# Reading a minibinder interface on a Eubacteriales adenylate cyclase

A tyrosine on one of the target's helices lies at the heart of this site, with nonpolar side chains, charged residues and a cysteine-bearing loop around it. The target is an adenylate cyclase from Eubacteriales, possibly a single domain of it, and the binder is a 94-residue minibinder.

Target sequence: MSFTLRTAADVYKFALPLYDYLSQNGHAKEADALVKVVDSCYPQSAQALDAHRRAFNQIRETVPDLPAQYLIALNEALEILSK

Starting design: GDPLKDALRALLKELLKAAKNASSPEELYEKGKNSGSIRRAMYLVRVDFMDKYGGRSPTQEALDRLLKLAAKYAKKGAADDASVDELEDLLVNQ

The starting design meets the target mainly through helix 3, with further contacts from the following loop and helix 4. Each variant is made from the best design so far and compared with it. Every structure and outcome here is computed rather than measured.

## 1. L44E

What happens when L44E puts an acid on binder helix 3?

The substitution is predicted to destabilize the complex. Leucine rests against target K13 and L16, whereas glutamate keeps only K13, and binder L63 also loses target C41. The nearby positive charge apparently cannot make up for the lost nonpolar contact.

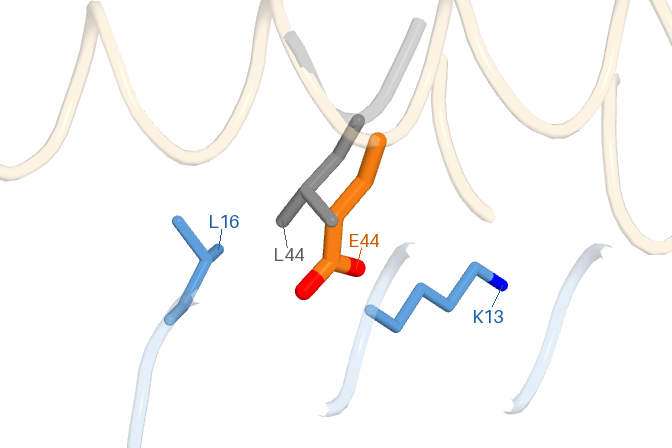
L44E beside target K13 and L16, with the old side chain in gray, the new one in orange and target residues in blue. Throughout, dashed lines are the polar contacts of just the one model drawn; only those that persist from model to model count as bonds in the text.

## 2. V47A

How does a smaller side chain fare on helix 3, with V47A?

It is expected to hurt. Valine spans target A9, Y12 and K13, but alanine reaches only Y12, probably leaving the patch underfilled. Binder L63 again loses target C41.

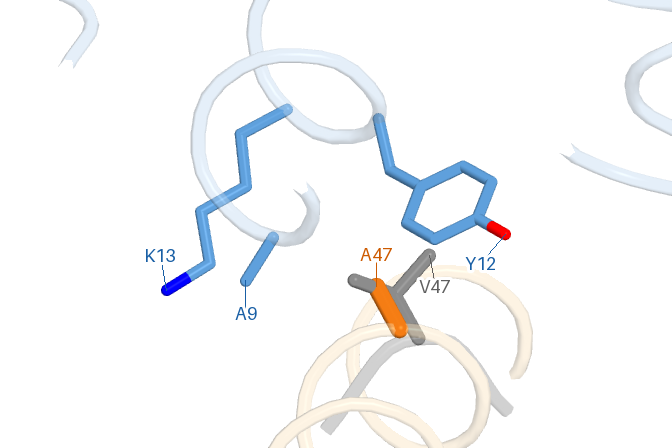
V47A with target A9, Y12 and K13.

## 3. G36K

What does G36K do by adding a long, basic side chain to helix 3?

It is predicted to stabilize the complex. Glycine has no steady target contact, while lysine forms a salt bridge with target D20, an acid that also pairs with binder R40. G36K is carried forward.

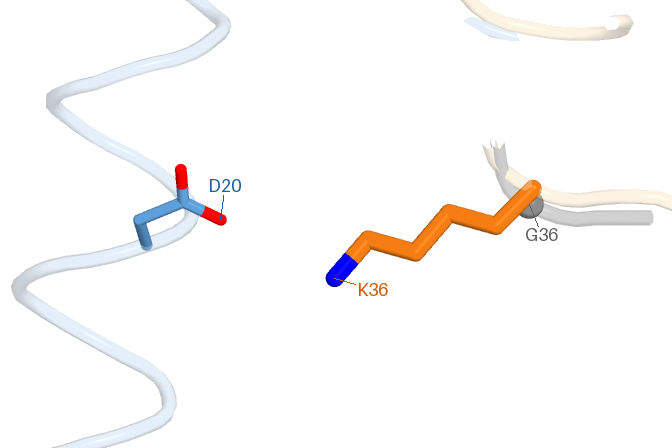
G36K with target D20.

## 4. M50E

What follows when M50E trades a helix 3 methionine for an acid?

The change is predicted to be roughly neutral and is not kept. Methionine touches target Y12, S45 and A48, glutamate finds no steady partner, and binder S57 loses target Q44. The contacts do not explain why these losses cost so little.

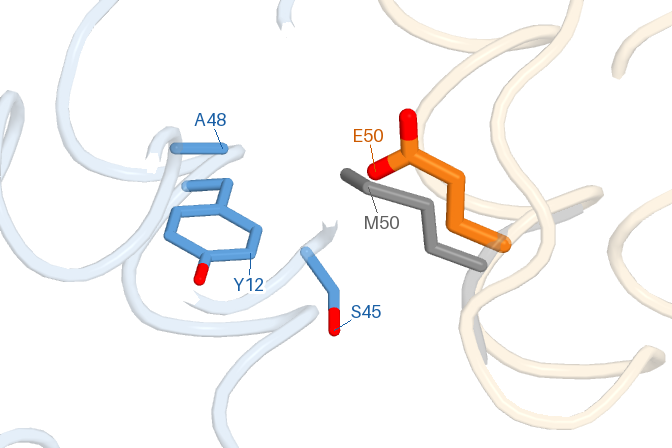
M50E with target Y12, S45 and A48.

## 5. Y43F

Y43F removes a hydroxyl from helix 3, with what result?

The substitution is predicted to be strongly deleterious. Tyrosine nestles against target Y12, L16 and V38, and hydrogen bonds to H52 and the Y12 backbone. With phenylalanine, the binder cannot be placed reliably. Since the ring remains, the hydroxyl's bonds probably anchor the interface.

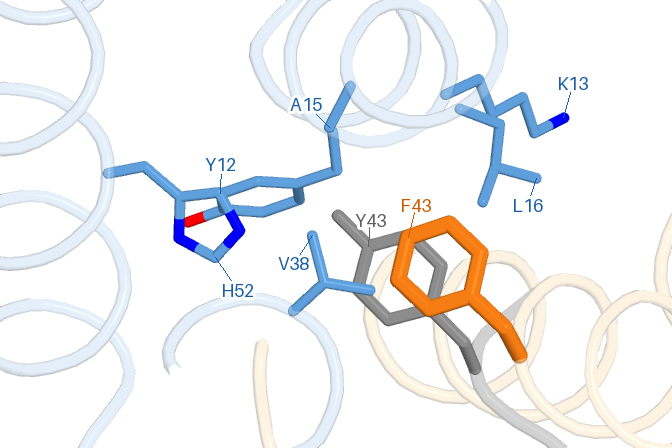
Y43F with target residues including Y12, L16, V38 and H52.

## 6. K36L

How does the design respond when K36L makes this helix 3 position nonpolar?

Leucine is expected to hurt. The salt bridge to target D20 disappears and no steady contact replaces it, suggesting that lysine contributes through charge and reach rather than bulk alone.

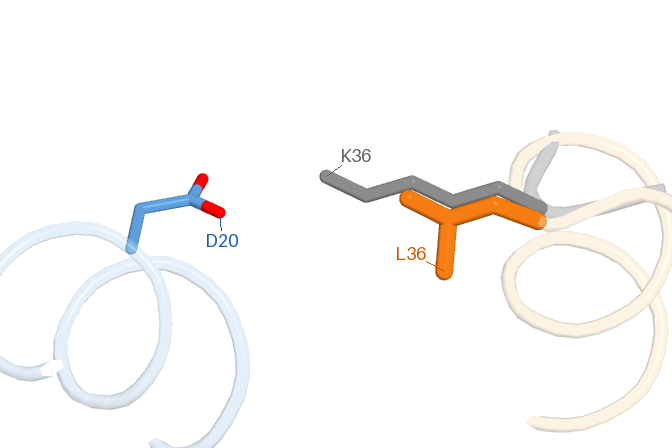
K36L with target D20.

## 7. Y43K

What comes of Y43K, which swaps the ring for a flexible chain ending in an amine?

It is predicted to destabilize the complex severely, and no dependable bound arrangement emerges. Lysine can donate hydrogen bonds, but presumably cannot reproduce tyrosine's fit among target Y12, L16, V38 and H52.

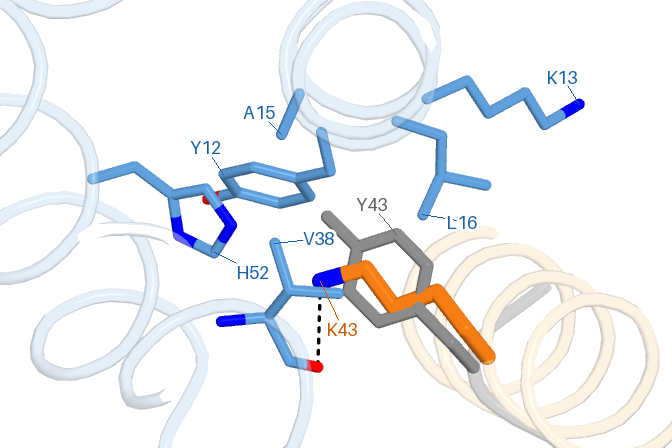
Y43K with target residues including Y12, L16, V38 and H52.

## 8. S57E

In the binder loop after helix 3, what is the effect of S57E?

The variant is predicted to be deleterious. Serine hydrogen bonds to the backbone of target Y42 and touches Q44, while glutamate only grazes C41, Y42 and A48. Binder M50 loses its contact with target S45, and binder G55 loses a hydrogen bond to it. A charged side chain may sit poorly between these loops.

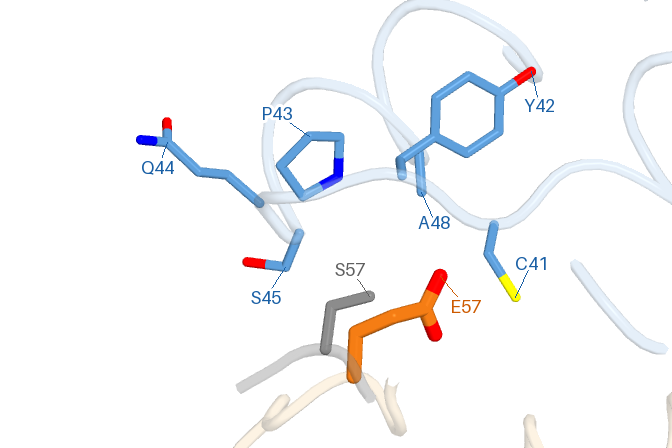
S57E with target C41, Y42, P43, Q44, S45 and A48.

## 9. R40L

What happens when R40L replaces a helix 3 arginine with a shorter, nonpolar residue?

This is expected to hurt badly. Arginine lies along target L16 and forms a salt bridge with D20, and the leucine variant has no reliable placement. Leucine might suit L16, but it offers nothing to the acid.

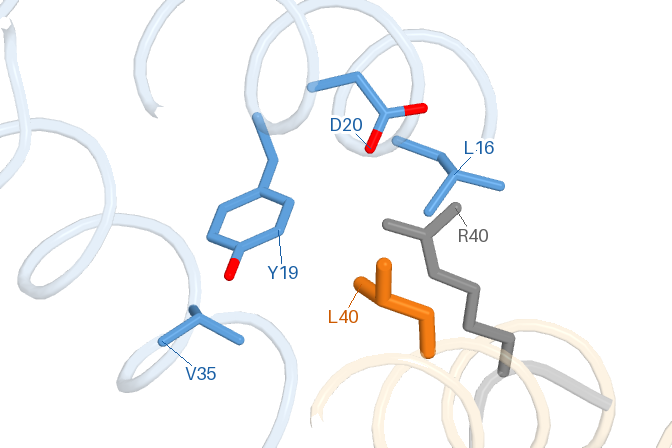
R40L with target L16, Y19, D20 and V35.

## 10. L44E

How does L44E fare now that the binder carries K36?

Here it is predicted to destabilize the complex greatly. As before, glutamate keeps target K13 and gives up L16, pointing to a need for nonpolar surface. The contacts do not account for the larger penalty.

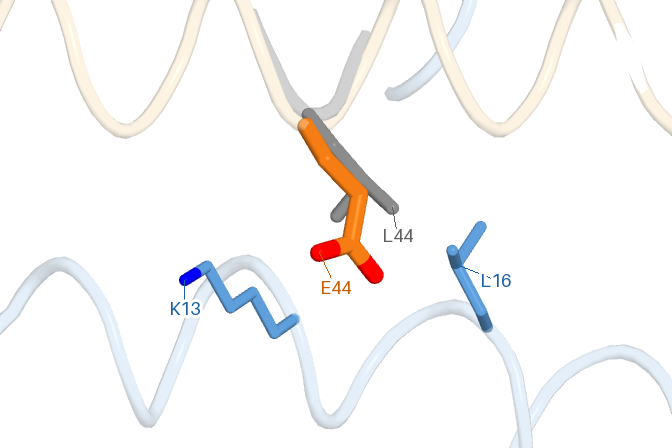
L44E with target K13 and L16.

## 11. V47W

What does a large aromatic side chain do on helix 3, with V47W?

It is predicted to be highly deleterious. Tryptophan keeps target Y12 but exchanges A9 and K13 for A48, L49 and H52. Binder M50, D51 and S57 lose target Y12, A9 and Q44, respectively, which suggests that the ring displaces its neighbours.

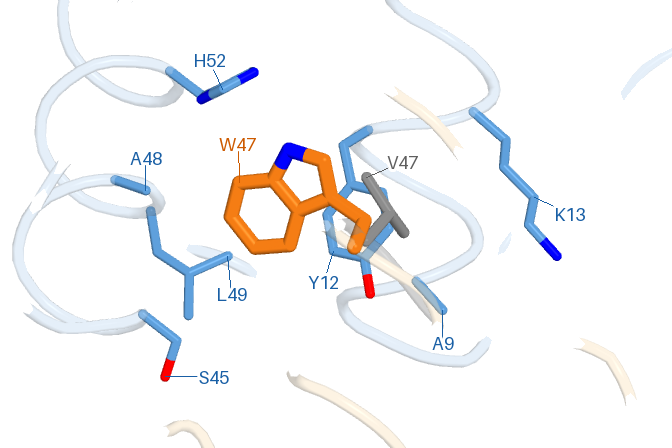
V47W with target residues including A9, Y12, K13, A48, L49 and H52.

## 12. S57V

What results when S57V places a small, branched side chain in the binder loop?

Valine is expected to help greatly. It gives up serine's hydrogen bond to target Y42 and settles against P43, Q44 and S45, while binder M50 loses S45. Compact nonpolar contact with this loop seems to be worth more than the hydrogen bond. S57V joins G36K in the best design so far.

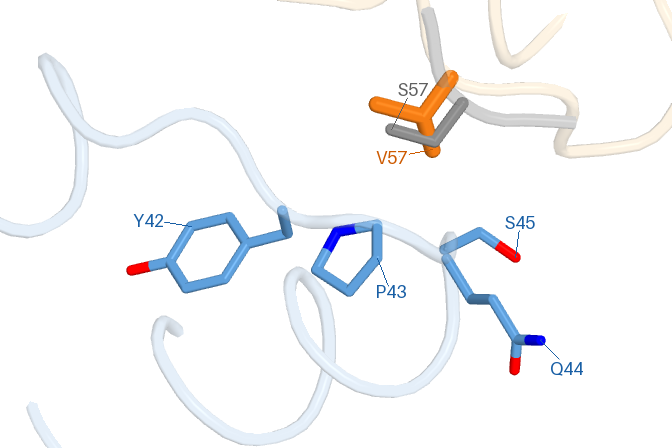
S57V with target Y42, P43, Q44 and S45.

## 13. M42P

How does M42P, within binder helix 3, affect the design?

It is predicted to destabilize the complex sharply. Neither residue has a steady target contact. Binder R46 gains a hydrogen bond to the backbone of target S40, and binder V57 loses target S45. Proline lacks the backbone NH that a helix uses, so it probably distorts the main binding helix.

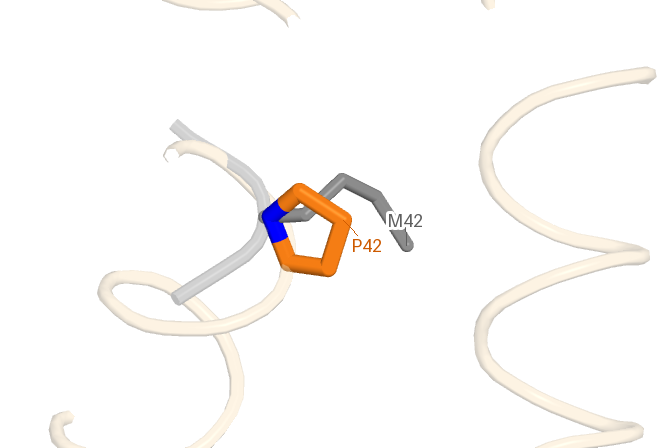
M42P, with no target residue close enough to be drawn.

## 14. P58V

What is the effect of exchanging a binder loop proline, with P58V?

The substitution is predicted to be beneficial. Both residues merely brush target C41, so the gain is probably indirect, perhaps through a less constrained loop. Binder R46 gains contact with C41 and a hydrogen bond to the target S40 backbone, and binder M50 regains target S45, although binder K36 loses its salt bridge to target D20. P58V is carried forward.

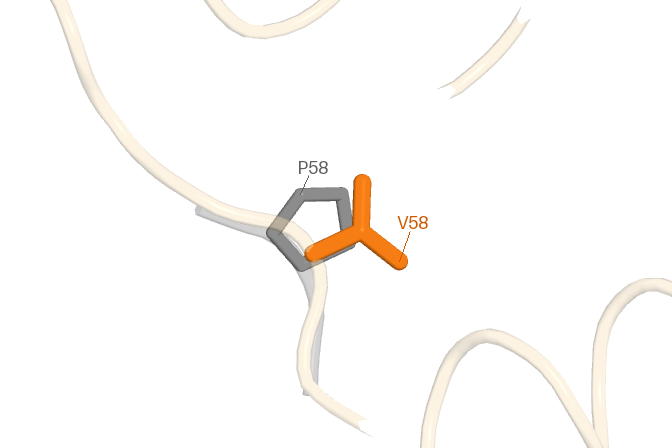
P58V, with no target residue near enough to be shown.

## 15. V47F

Where does V47F lead, with a single aromatic ring at this helix 3 position?

It is expected to hurt severely. Phenylalanine touches target Y12, A48 and H52 but abandons A9 and K13, and the return of the salt bridge between binder K36 and target D20 does not compensate. Taken with alanine and tryptophan, this suggests that the patch fits something of valine's size.

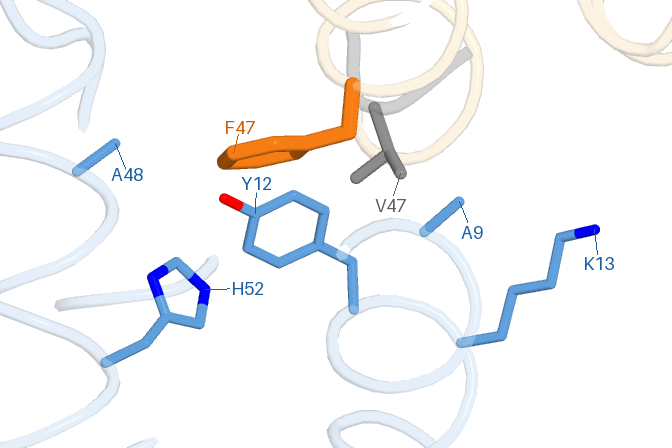
V47F with target A9, Y12, K13, A48 and H52.

## 16. L44P

What happens when L44P changes this helix 3 leucine to proline?

The variant is predicted to be strongly deleterious. Leucine's contacts with target K13 and L16 shrink to a glancing touch on K13. Lost nonpolar contact and a disturbed helix probably both contribute.

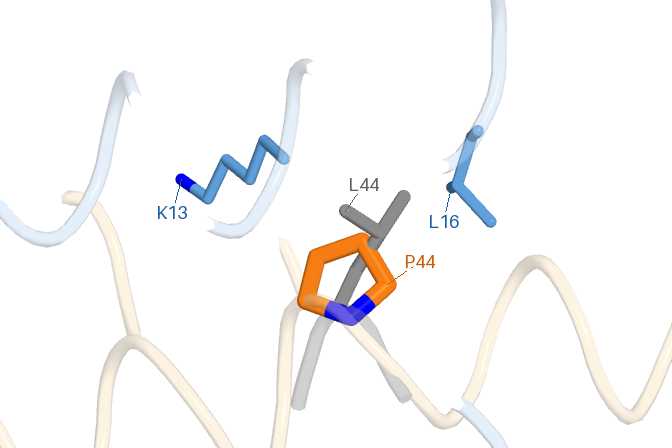
L44P with target K13 and L16.

## 17. Y43E

How does an acid perform in place of the helix 3 tyrosine, with Y43E?

Glutamate is predicted to destabilize the complex greatly, leaving the binder's position uncertain. It has no ring to lay against target Y12, L16 and V38, and its carboxylate cannot donate a hydrogen bond to the Y12 backbone. The position appears to need both ring and hydroxyl.

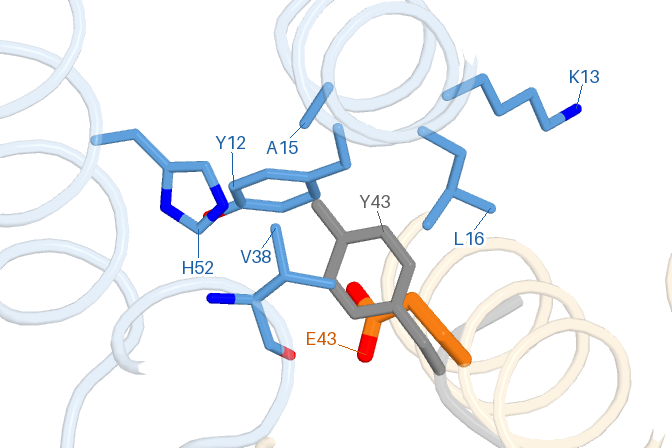
Y43E with target residues including Y12, L16, V38 and H52.

## The best design overall

The top-ranked variant carries G36K/S57V/P58V and is predicted to form a far more stable complex than the starting design.

Final design: GDPLKDALRALLKELLKAAKNASSPEELYEKGKNSKSIRRAMYLVRVDFMDKYGGRVVTQEALDRLLKLAAKYAKKGAADDASVDELEDLLVNQ

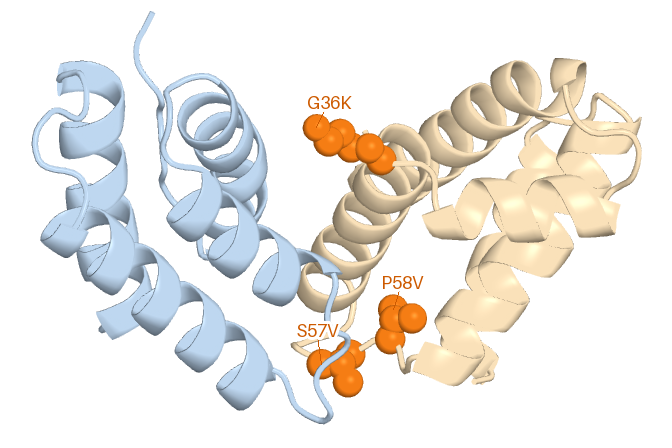
The whole final complex, with the target in pale blue, the binder in pale orange and the G36K/S57V/P58V side chains as orange spheres.

## What this target wants from a binder

The predictions favor an unbroken helix 3 built around binder Y43, whose ring meets target Y12, L16 and V38 and whose hydroxyl reaches H52 and the Y12 backbone. Beside it, they favor nonpolar leucine at binder position 44, compact valine at 47, and arginine at 40 to span target L16 and D20.

At the edges, lysine is preferred at binder position 36, where it pairs with target D20 or, in the final design, rests against Y19. Valine suits binder position 57, facing target P43 to S45, and also 58, probably indirectly. Binder position 50 tolerates glutamate. The salt bridges from binder R39 and D48 to target D39 and K13 persist, but no variant tests them.

The predictions argue against replacing binder Y43 or R40, putting proline within helix 3, placing glutamate at 44 or 57, and using alanine or an aromatic ring at 47.